The target is a recombinase family protein from Streptomyces.

Target sequence: MTEQVHGYMRAYPGTPDDEIEADQERMRAWAVGRGWELVEVHEETAEGSLAALDELVEALGRTGARSVLVPSFQHLGTNLVLQAHLVDHLLWTRGAEVHSVGAPR

Starting minibinder sequence: MDADVKELLQLYVLELKFMKENGEEVIPGYVVREMFKPFISDDEELREFYNEQFNFSEDEKKQIKKLVKKYKGKRIPIDELIEKIEEIISQ

Backbone model:
Amino acid sequence: MTEQVHGYMRAYPGTPDDEIEADQERMRAWAVGRGWELVEVHEETAEGSLAALDELVEALGRTGARSVLVPSFQHLGTNLVLQAHLVDHLLWTRGAEVHSVGAPR
Amino acid sequence: MDADVKELLQLYVLELKFMKENGEEVIPGYVVREMFKPFISDDEELREFYNEQFNFSEDEKKQIKKLVKKYKGKRIPIDELIEKIEEIISQ
């Protein structure tokens, strides 16, 4: 039985396709290294929108997953207050822990 | 409206919607005040910290202060609070 995990990232217009693909691969490789299955990556595509976060919370409820991967903490928000809010939101709503798979920024 | 301020308000809306999904229908006014602390903090150190993180407009702060004052000592329908926040976002 393979533990399921979800990804979350920001892929705004203008982000190079190879950067998006690299972030996706980093999350997949990280999950594989732990013996986990990366079920879905939820992507924000518009600045100032949290539609993908809303989708992520709903998906976590459906799968029962307790882990969320991000390419870096910058994908949670542009400042520390926003990052903390998003981490707390996932913990509070679904008991989900956030893992950054990239280098510290 | 600055993008970071919009994201913060959007997060508040998502949090309120989750409270409704869990059976909450009203929220105490003091909780609303705590939620909006970044806009209205009386503490000078916290105010400076939040002003470093967010580019709030004076109009946004004024709207939030008025909203918090309106709800002081009351219990507010969560749907009403969501509508007010979304109104501020869409201005």

All structures and binding outcomes described here are computed rather than measured.

The first trial changes leucine 8 to phenylalanine and leucine 11 to tyrosine, both in the binder's first helix, and ranks far lower than the starting design. Leu8 normally rests against target Leu82 and His85, and Leu11 against target Leu50 and His85. The variant cannot be placed reliably on the target. The rings may be too bulky, though neither is tested alone. The starting design remains the current lead.

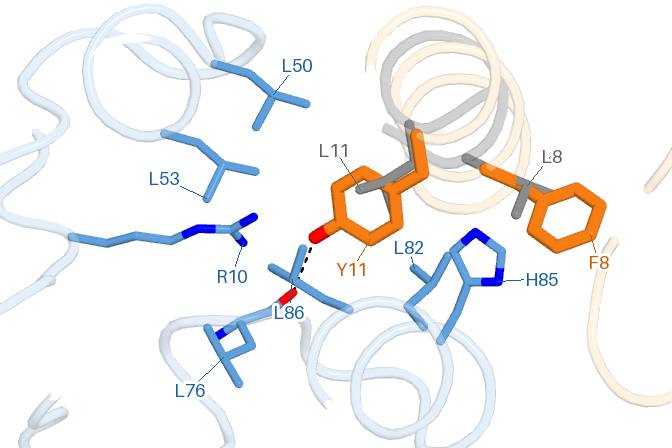
Leucine 8 to phenylalanine and leucine 11 to tyrosine, with old side chains gray, new ones orange, and target residues, including Leu50, Leu82 and His85, blue. Only one of the repeated predictions is pictured each time, with dashes for its possible hydrogen bonds; the discussion ignores those that don't recur across predictions.

The second trial, glutamate 7 to methionine in the first helix and phenylalanine 49 to glutamine in the third, ranks lower. Met7 touches target Gly48, Leu50 and Leu82 but cannot form glutamate's salt bridge to target Arg10. Gln49 gives up the ring's contact with target Val81, and binder Asp4 loses its hydrogen bond to target Thr78. Either change could be responsible.

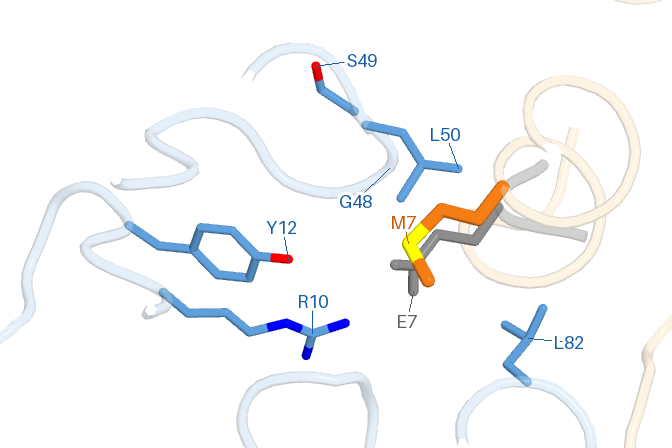
Glutamate 7 to methionine, near target Arg10, Gly48, Leu50 and Leu82.

Changing phenylalanine 18 to arginine, farther along the first helix, is predicted to impair binding. Phe18 lies against target Trp92 and Thr93. Arginine keeps only the threonine contact and brings its positive charge close to target Arg94, so lost aromatic packing and charge repulsion are both plausible causes.

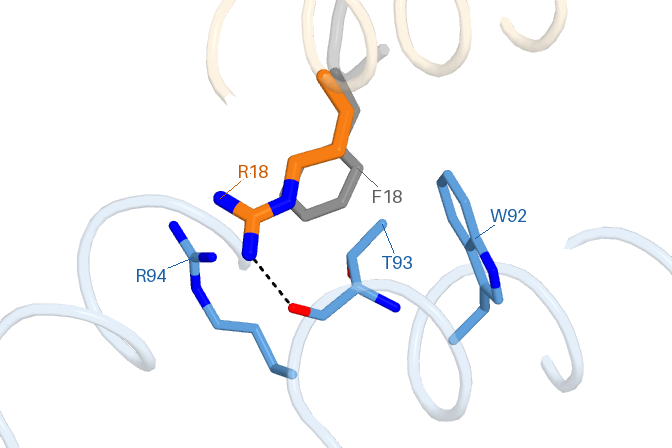
Phenylalanine 18 to arginine, beside target Trp92, Thr93 and Arg94.

With phenylalanine 18 to leucine, the design ranks far worse. Leucine loses target Trp92 and only grazes Thr93, while contacts with target Gly48, Leu50 and Asp54 drop away elsewhere along the helix. Hydrophobic character alone seems insufficient here; the reach and flat face of the ring probably matter.

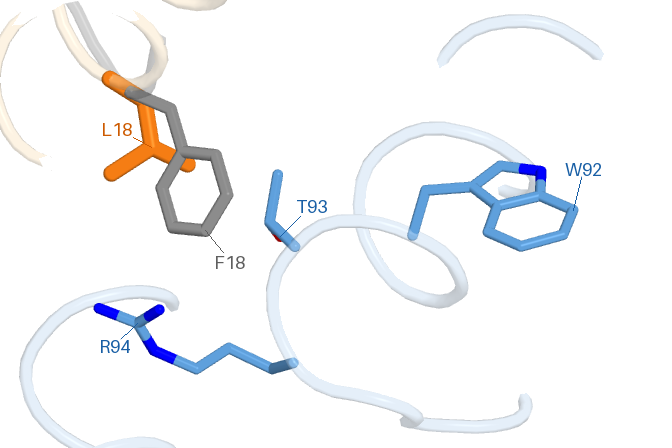
Phenylalanine 18 to leucine, beside target Trp92, Thr93 and Arg94.

The fifth trial pairs lysine 6 to glutamate with methionine 19 to glutamine and ranks far lower. In the current lead, these first-helix residues touch target Gly48 and Trp92, respectively. No dependable complex emerges for the variant, so the effect of reversing a charge cannot be separated from that of placing a polar amide by the tryptophan.

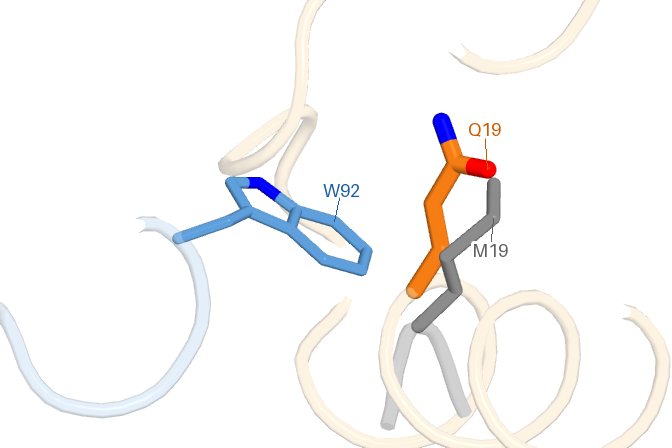
Methionine 19 to glutamine near target Trp92, with the variant overlaid on the earlier design's pose.

Glutamate 7 to arginine leaves the ranking about the same, and the current lead stays. The salt bridge to target Arg10 and the contact with target Leu82 give way to packing against target Gly48 and Leu50. The salt bridge therefore appears dispensable, perhaps because the new contacts compensate.

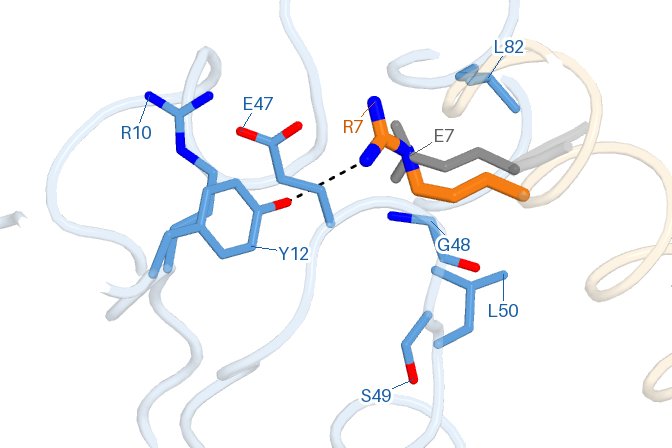
Glutamate 7 to arginine, among target Arg10, Gly48, Leu50 and Leu82.

Together, phenylalanine 18 to threonine and phenylalanine 49 to glutamine are predicted to diminish binding sharply. The rings that met target Trp92, Thr93 and Val81 become smaller, polar side chains, and the binder's placement becomes uncertain. Lost hydrophobic packing is a likely cause, in keeping with the earlier trials at both positions.

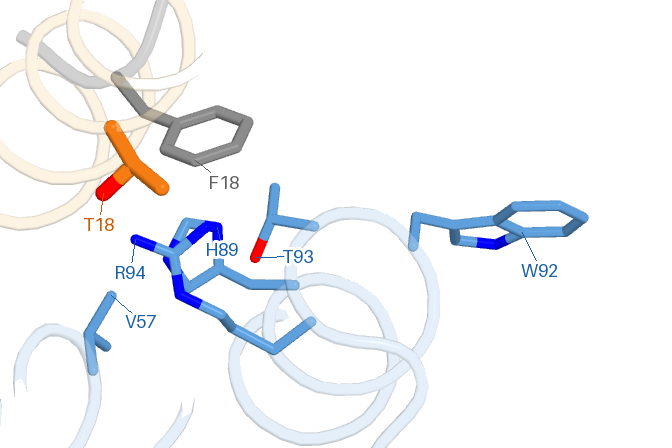
Phenylalanine 18 to threonine, near target Val57, Trp92 and Thr93.

The eighth trial changes lysine 6 to alanine and leucine 11 to methionine, and it ranks worse. Ala6 still touches target Gly48. Met11 keeps target Leu50 and His85 and adds Leu53, Leu86 and His89, while binder Gln53 stops packing against target Asn79. These contacts do not readily explain the result: touching more residues need not improve a design.

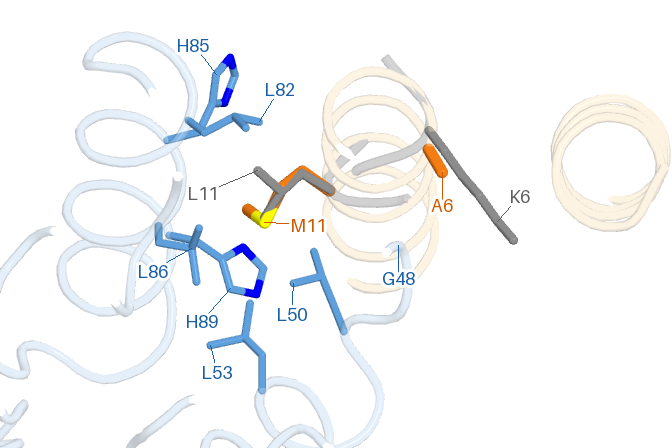
Lysine 6 to alanine and leucine 11 to methionine, with target Gly48, Leu50, His85 and His89.

Combining phenylalanine 18 to leucine with phenylalanine 54 to tryptophan ranks far lower. Binder Phe54 sits in a loop against target Val81 and Leu82, but the variant yields no trustworthy arrangement from which to read new contacts. Since Leu18 alone already does much harm, this trial says little about the tryptophan.

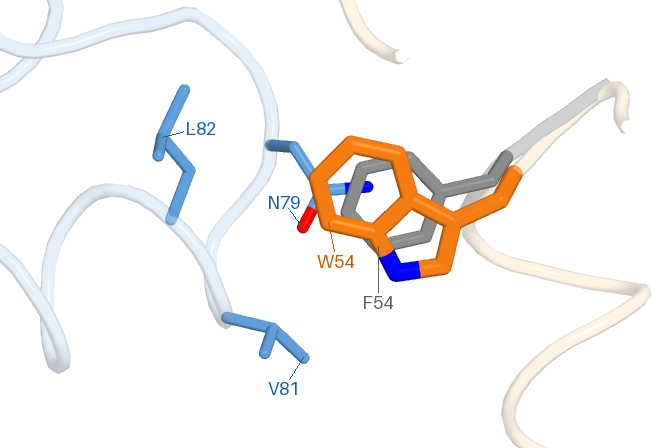
Phenylalanine 54 to tryptophan, by target Asn79, Val81 and Leu82.

Tyrosine 50 to arginine, in the binder's third helix, is predicted to impair binding greatly. The tyrosine leans on target Val81, whereas arginine finds no lasting partner, and binder Asp4 shifts its hydrogen bond from target Thr78 to Asn79. A flexible, charged side chain is probably a poor cover for the nonpolar valine.

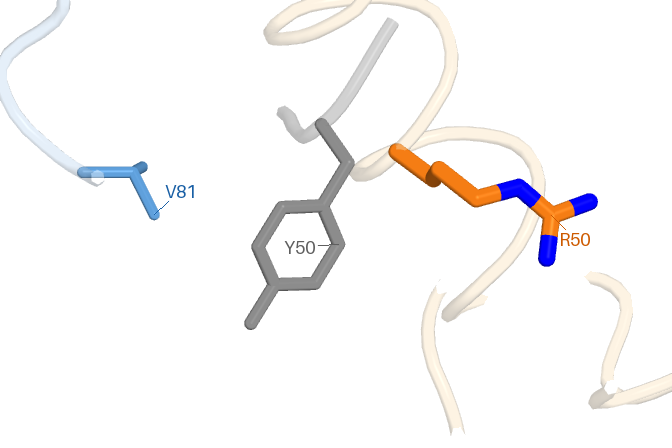
Tyrosine 50 to arginine, next to target Val81.

The eleventh trial, phenylalanine 18 to methionine with tyrosine 50 to phenylalanine, ranks far worse. Phe50 preserves the contact with target Val81, but Met18 holds target Thr93 without Trp92. Earlier results cast suspicion on position 18, although a cost from removing the tyrosine hydroxyl cannot be excluded.

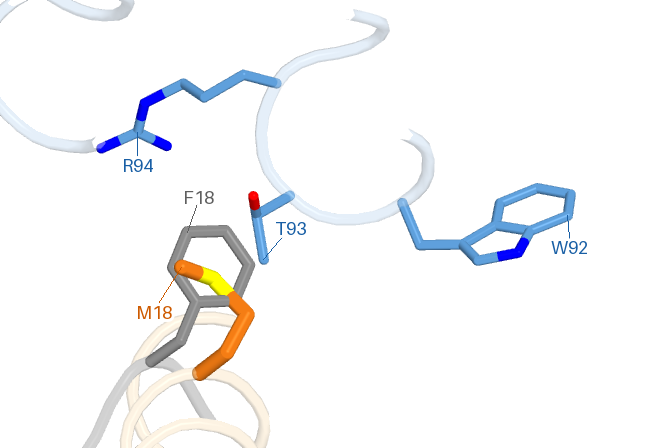
Phenylalanine 18 to methionine, beside target Trp92, Thr93 and Arg94.

Changing glutamate 15 to histidine in the first helix is predicted to improve binding, and this variant becomes the current lead. Glu15 hydrogen-bonds to target His85 and touches Trp92; histidine gives up both for a light contact with target His89, which binder Leu11 now also reaches. A largely neutral ring may suit this aromatic patch better than a carboxylate, but the contacts alone do not clearly explain the gain.

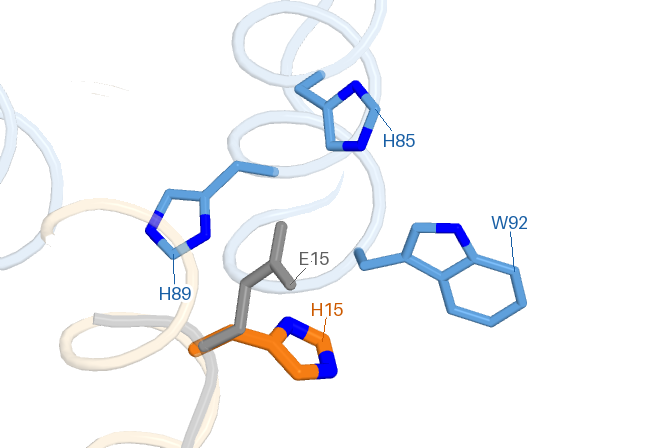
Glutamate 15 to histidine, among target His85, His89 and Trp92.

On this background, glutamine 10 to asparagine with methionine 19 to arginine ranks far lower. In the current lead, first-helix Gln10 lies against target Leu50, while Met19 has no persistent contact. The variant's binding geometry is unresolved, leaving the cause open.

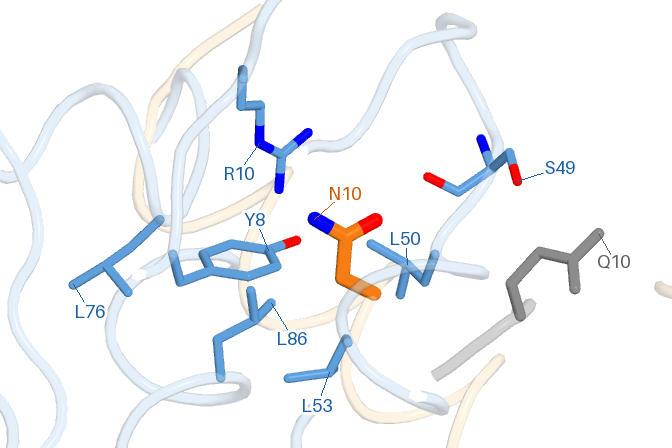
Glutamine 10 to asparagine near target Arg10, Ser49 and Leu50, with the variant overlaid on the earlier design's pose.

Glutamine 10 to asparagine with phenylalanine 54 to methionine ranks higher, and both changes join His15 in the current lead. The shorter Asn10 only brushes target Gly48 and Leu50, and Met54 keeps target Val81 but releases Leu82. Elsewhere, hydrogen bonds form from binder Asp4 to target Asn79 and from binder Tyr12 to target His85, while one from binder Glu7 to target Tyr12 disappears. The gain may reflect a resettling of the interface, and neither change can take sole credit. Asn10 is tolerated here, which suggests Arg19 as the previous trial's problem.

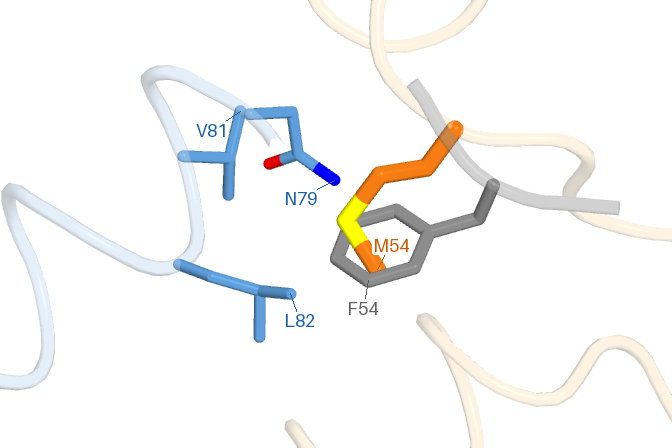
Phenylalanine 54 to methionine, by target Asn79, Val81 and Leu82.

The fifteenth trial, glutamate 7 to alanine with leucine 8 to methionine, is predicted to diminish binding. Ala7 forms a backbone hydrogen bond with target Gly48 but loses the Arg10 salt bridge and the Leu50 contact. Met8 adds target Val81 to Leu82 and His85. Meanwhile, binder Asp4 loses its hydrogen bonds to target Thr78 and Asn79, as does binder Tyr12 to target His85. These losses may outweigh the new contacts.

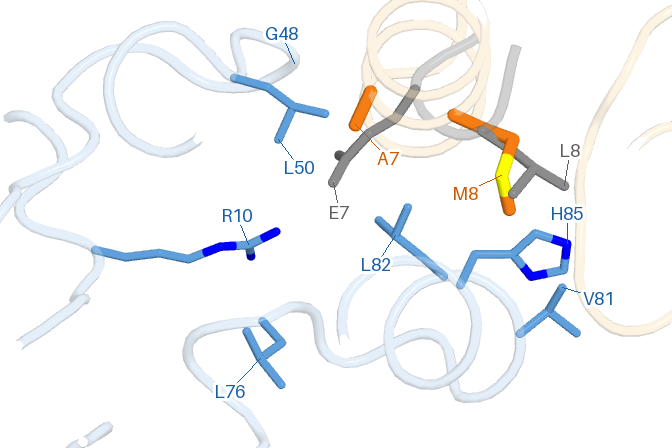
Glutamate 7 to alanine and leucine 8 to methionine, with target Arg10, Gly48, Val81, Leu82 and His85.

Lysine 6 to arginine, together with valine 31 to lysine in the second helix, is predicted to boost binding, and both are kept. Arg6 reaches target Gly48, which Lys6 no longer touches in the current lead, while Lys31 gives up valine's contact with target Trp92. Binder Phe18 regains that tryptophan and Asn10 hydrogen-bonds to the target Gly48 backbone, although binder Tyr12 and His15 lose hydrogen bonds to target His85 and His89, respectively. Better seating of the first helix could explain the gain, but the two changes are not tested separately.

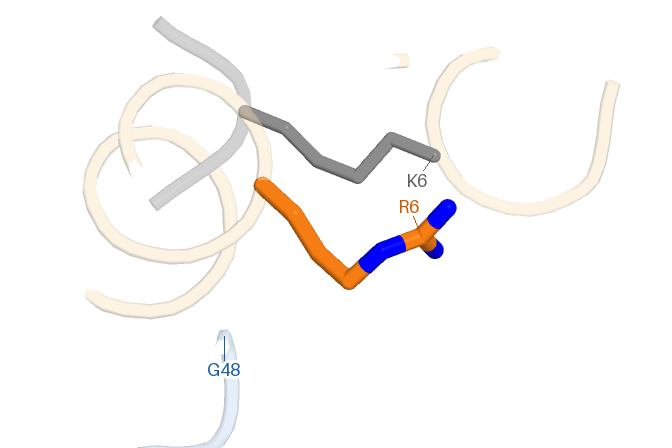
Lysine 6 to arginine, next to target Gly48.

The best design overall ranks far higher than the start. It carries lysine 6 to arginine, glutamine 10 to asparagine, glutamate 15 to histidine, valine 31 to lysine and phenylalanine 54 to methionine, and its interface is predicted with confidence.

Final sequence: MDADVRELLNLYVLHLKFMKENGEEVIPGYKVREMFKPFISDDEELREFYNEQMNFSEDEKKQIKKLVKKYKGKRIPIDELIEKIEEIISQ

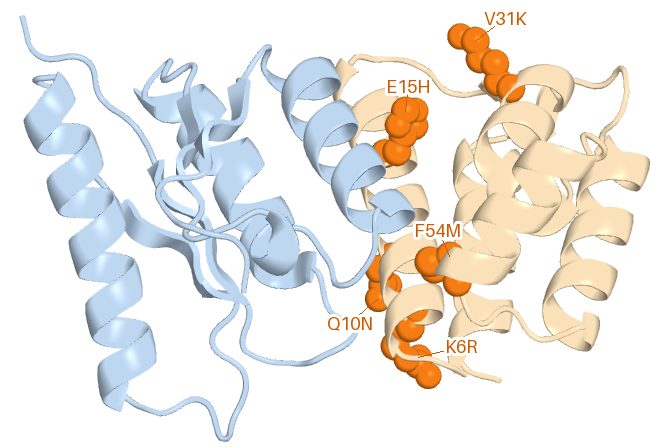
The final complex, with the target pale blue, the binder pale orange and side chains that differ from the start as orange spheres.

For this target, the predictions favor a binder helix that lays Leu8, Leu11 and Leu14 across the surface formed by target Leu50, Leu82 and His85, with phenylalanine at position 18 against target Trp92 and Thr93. Histidine is preferred to glutamate at binder position 15. Near the start of the helix, the favored design uses polar side chains: Asp4 bonds to target Thr78 and Asn79, Arg6 and Asn10 meet target Gly48, and Glu7 pairs with target Arg10, although arginine at position 7 does about as well in the starting design. A second patch surrounds target Val81 with binder Phe49, Tyr50 and Met54, and appears to need aromatic or nonpolar side chains.

The predictions most clearly disfavor replacing Phe18 or putting arginine at binder position 50. On the weaker evidence of paired changes, they also discourage aromatic rings or methionine at positions 8 and 11, glutamine at 49, and polar or charged replacements for Met19.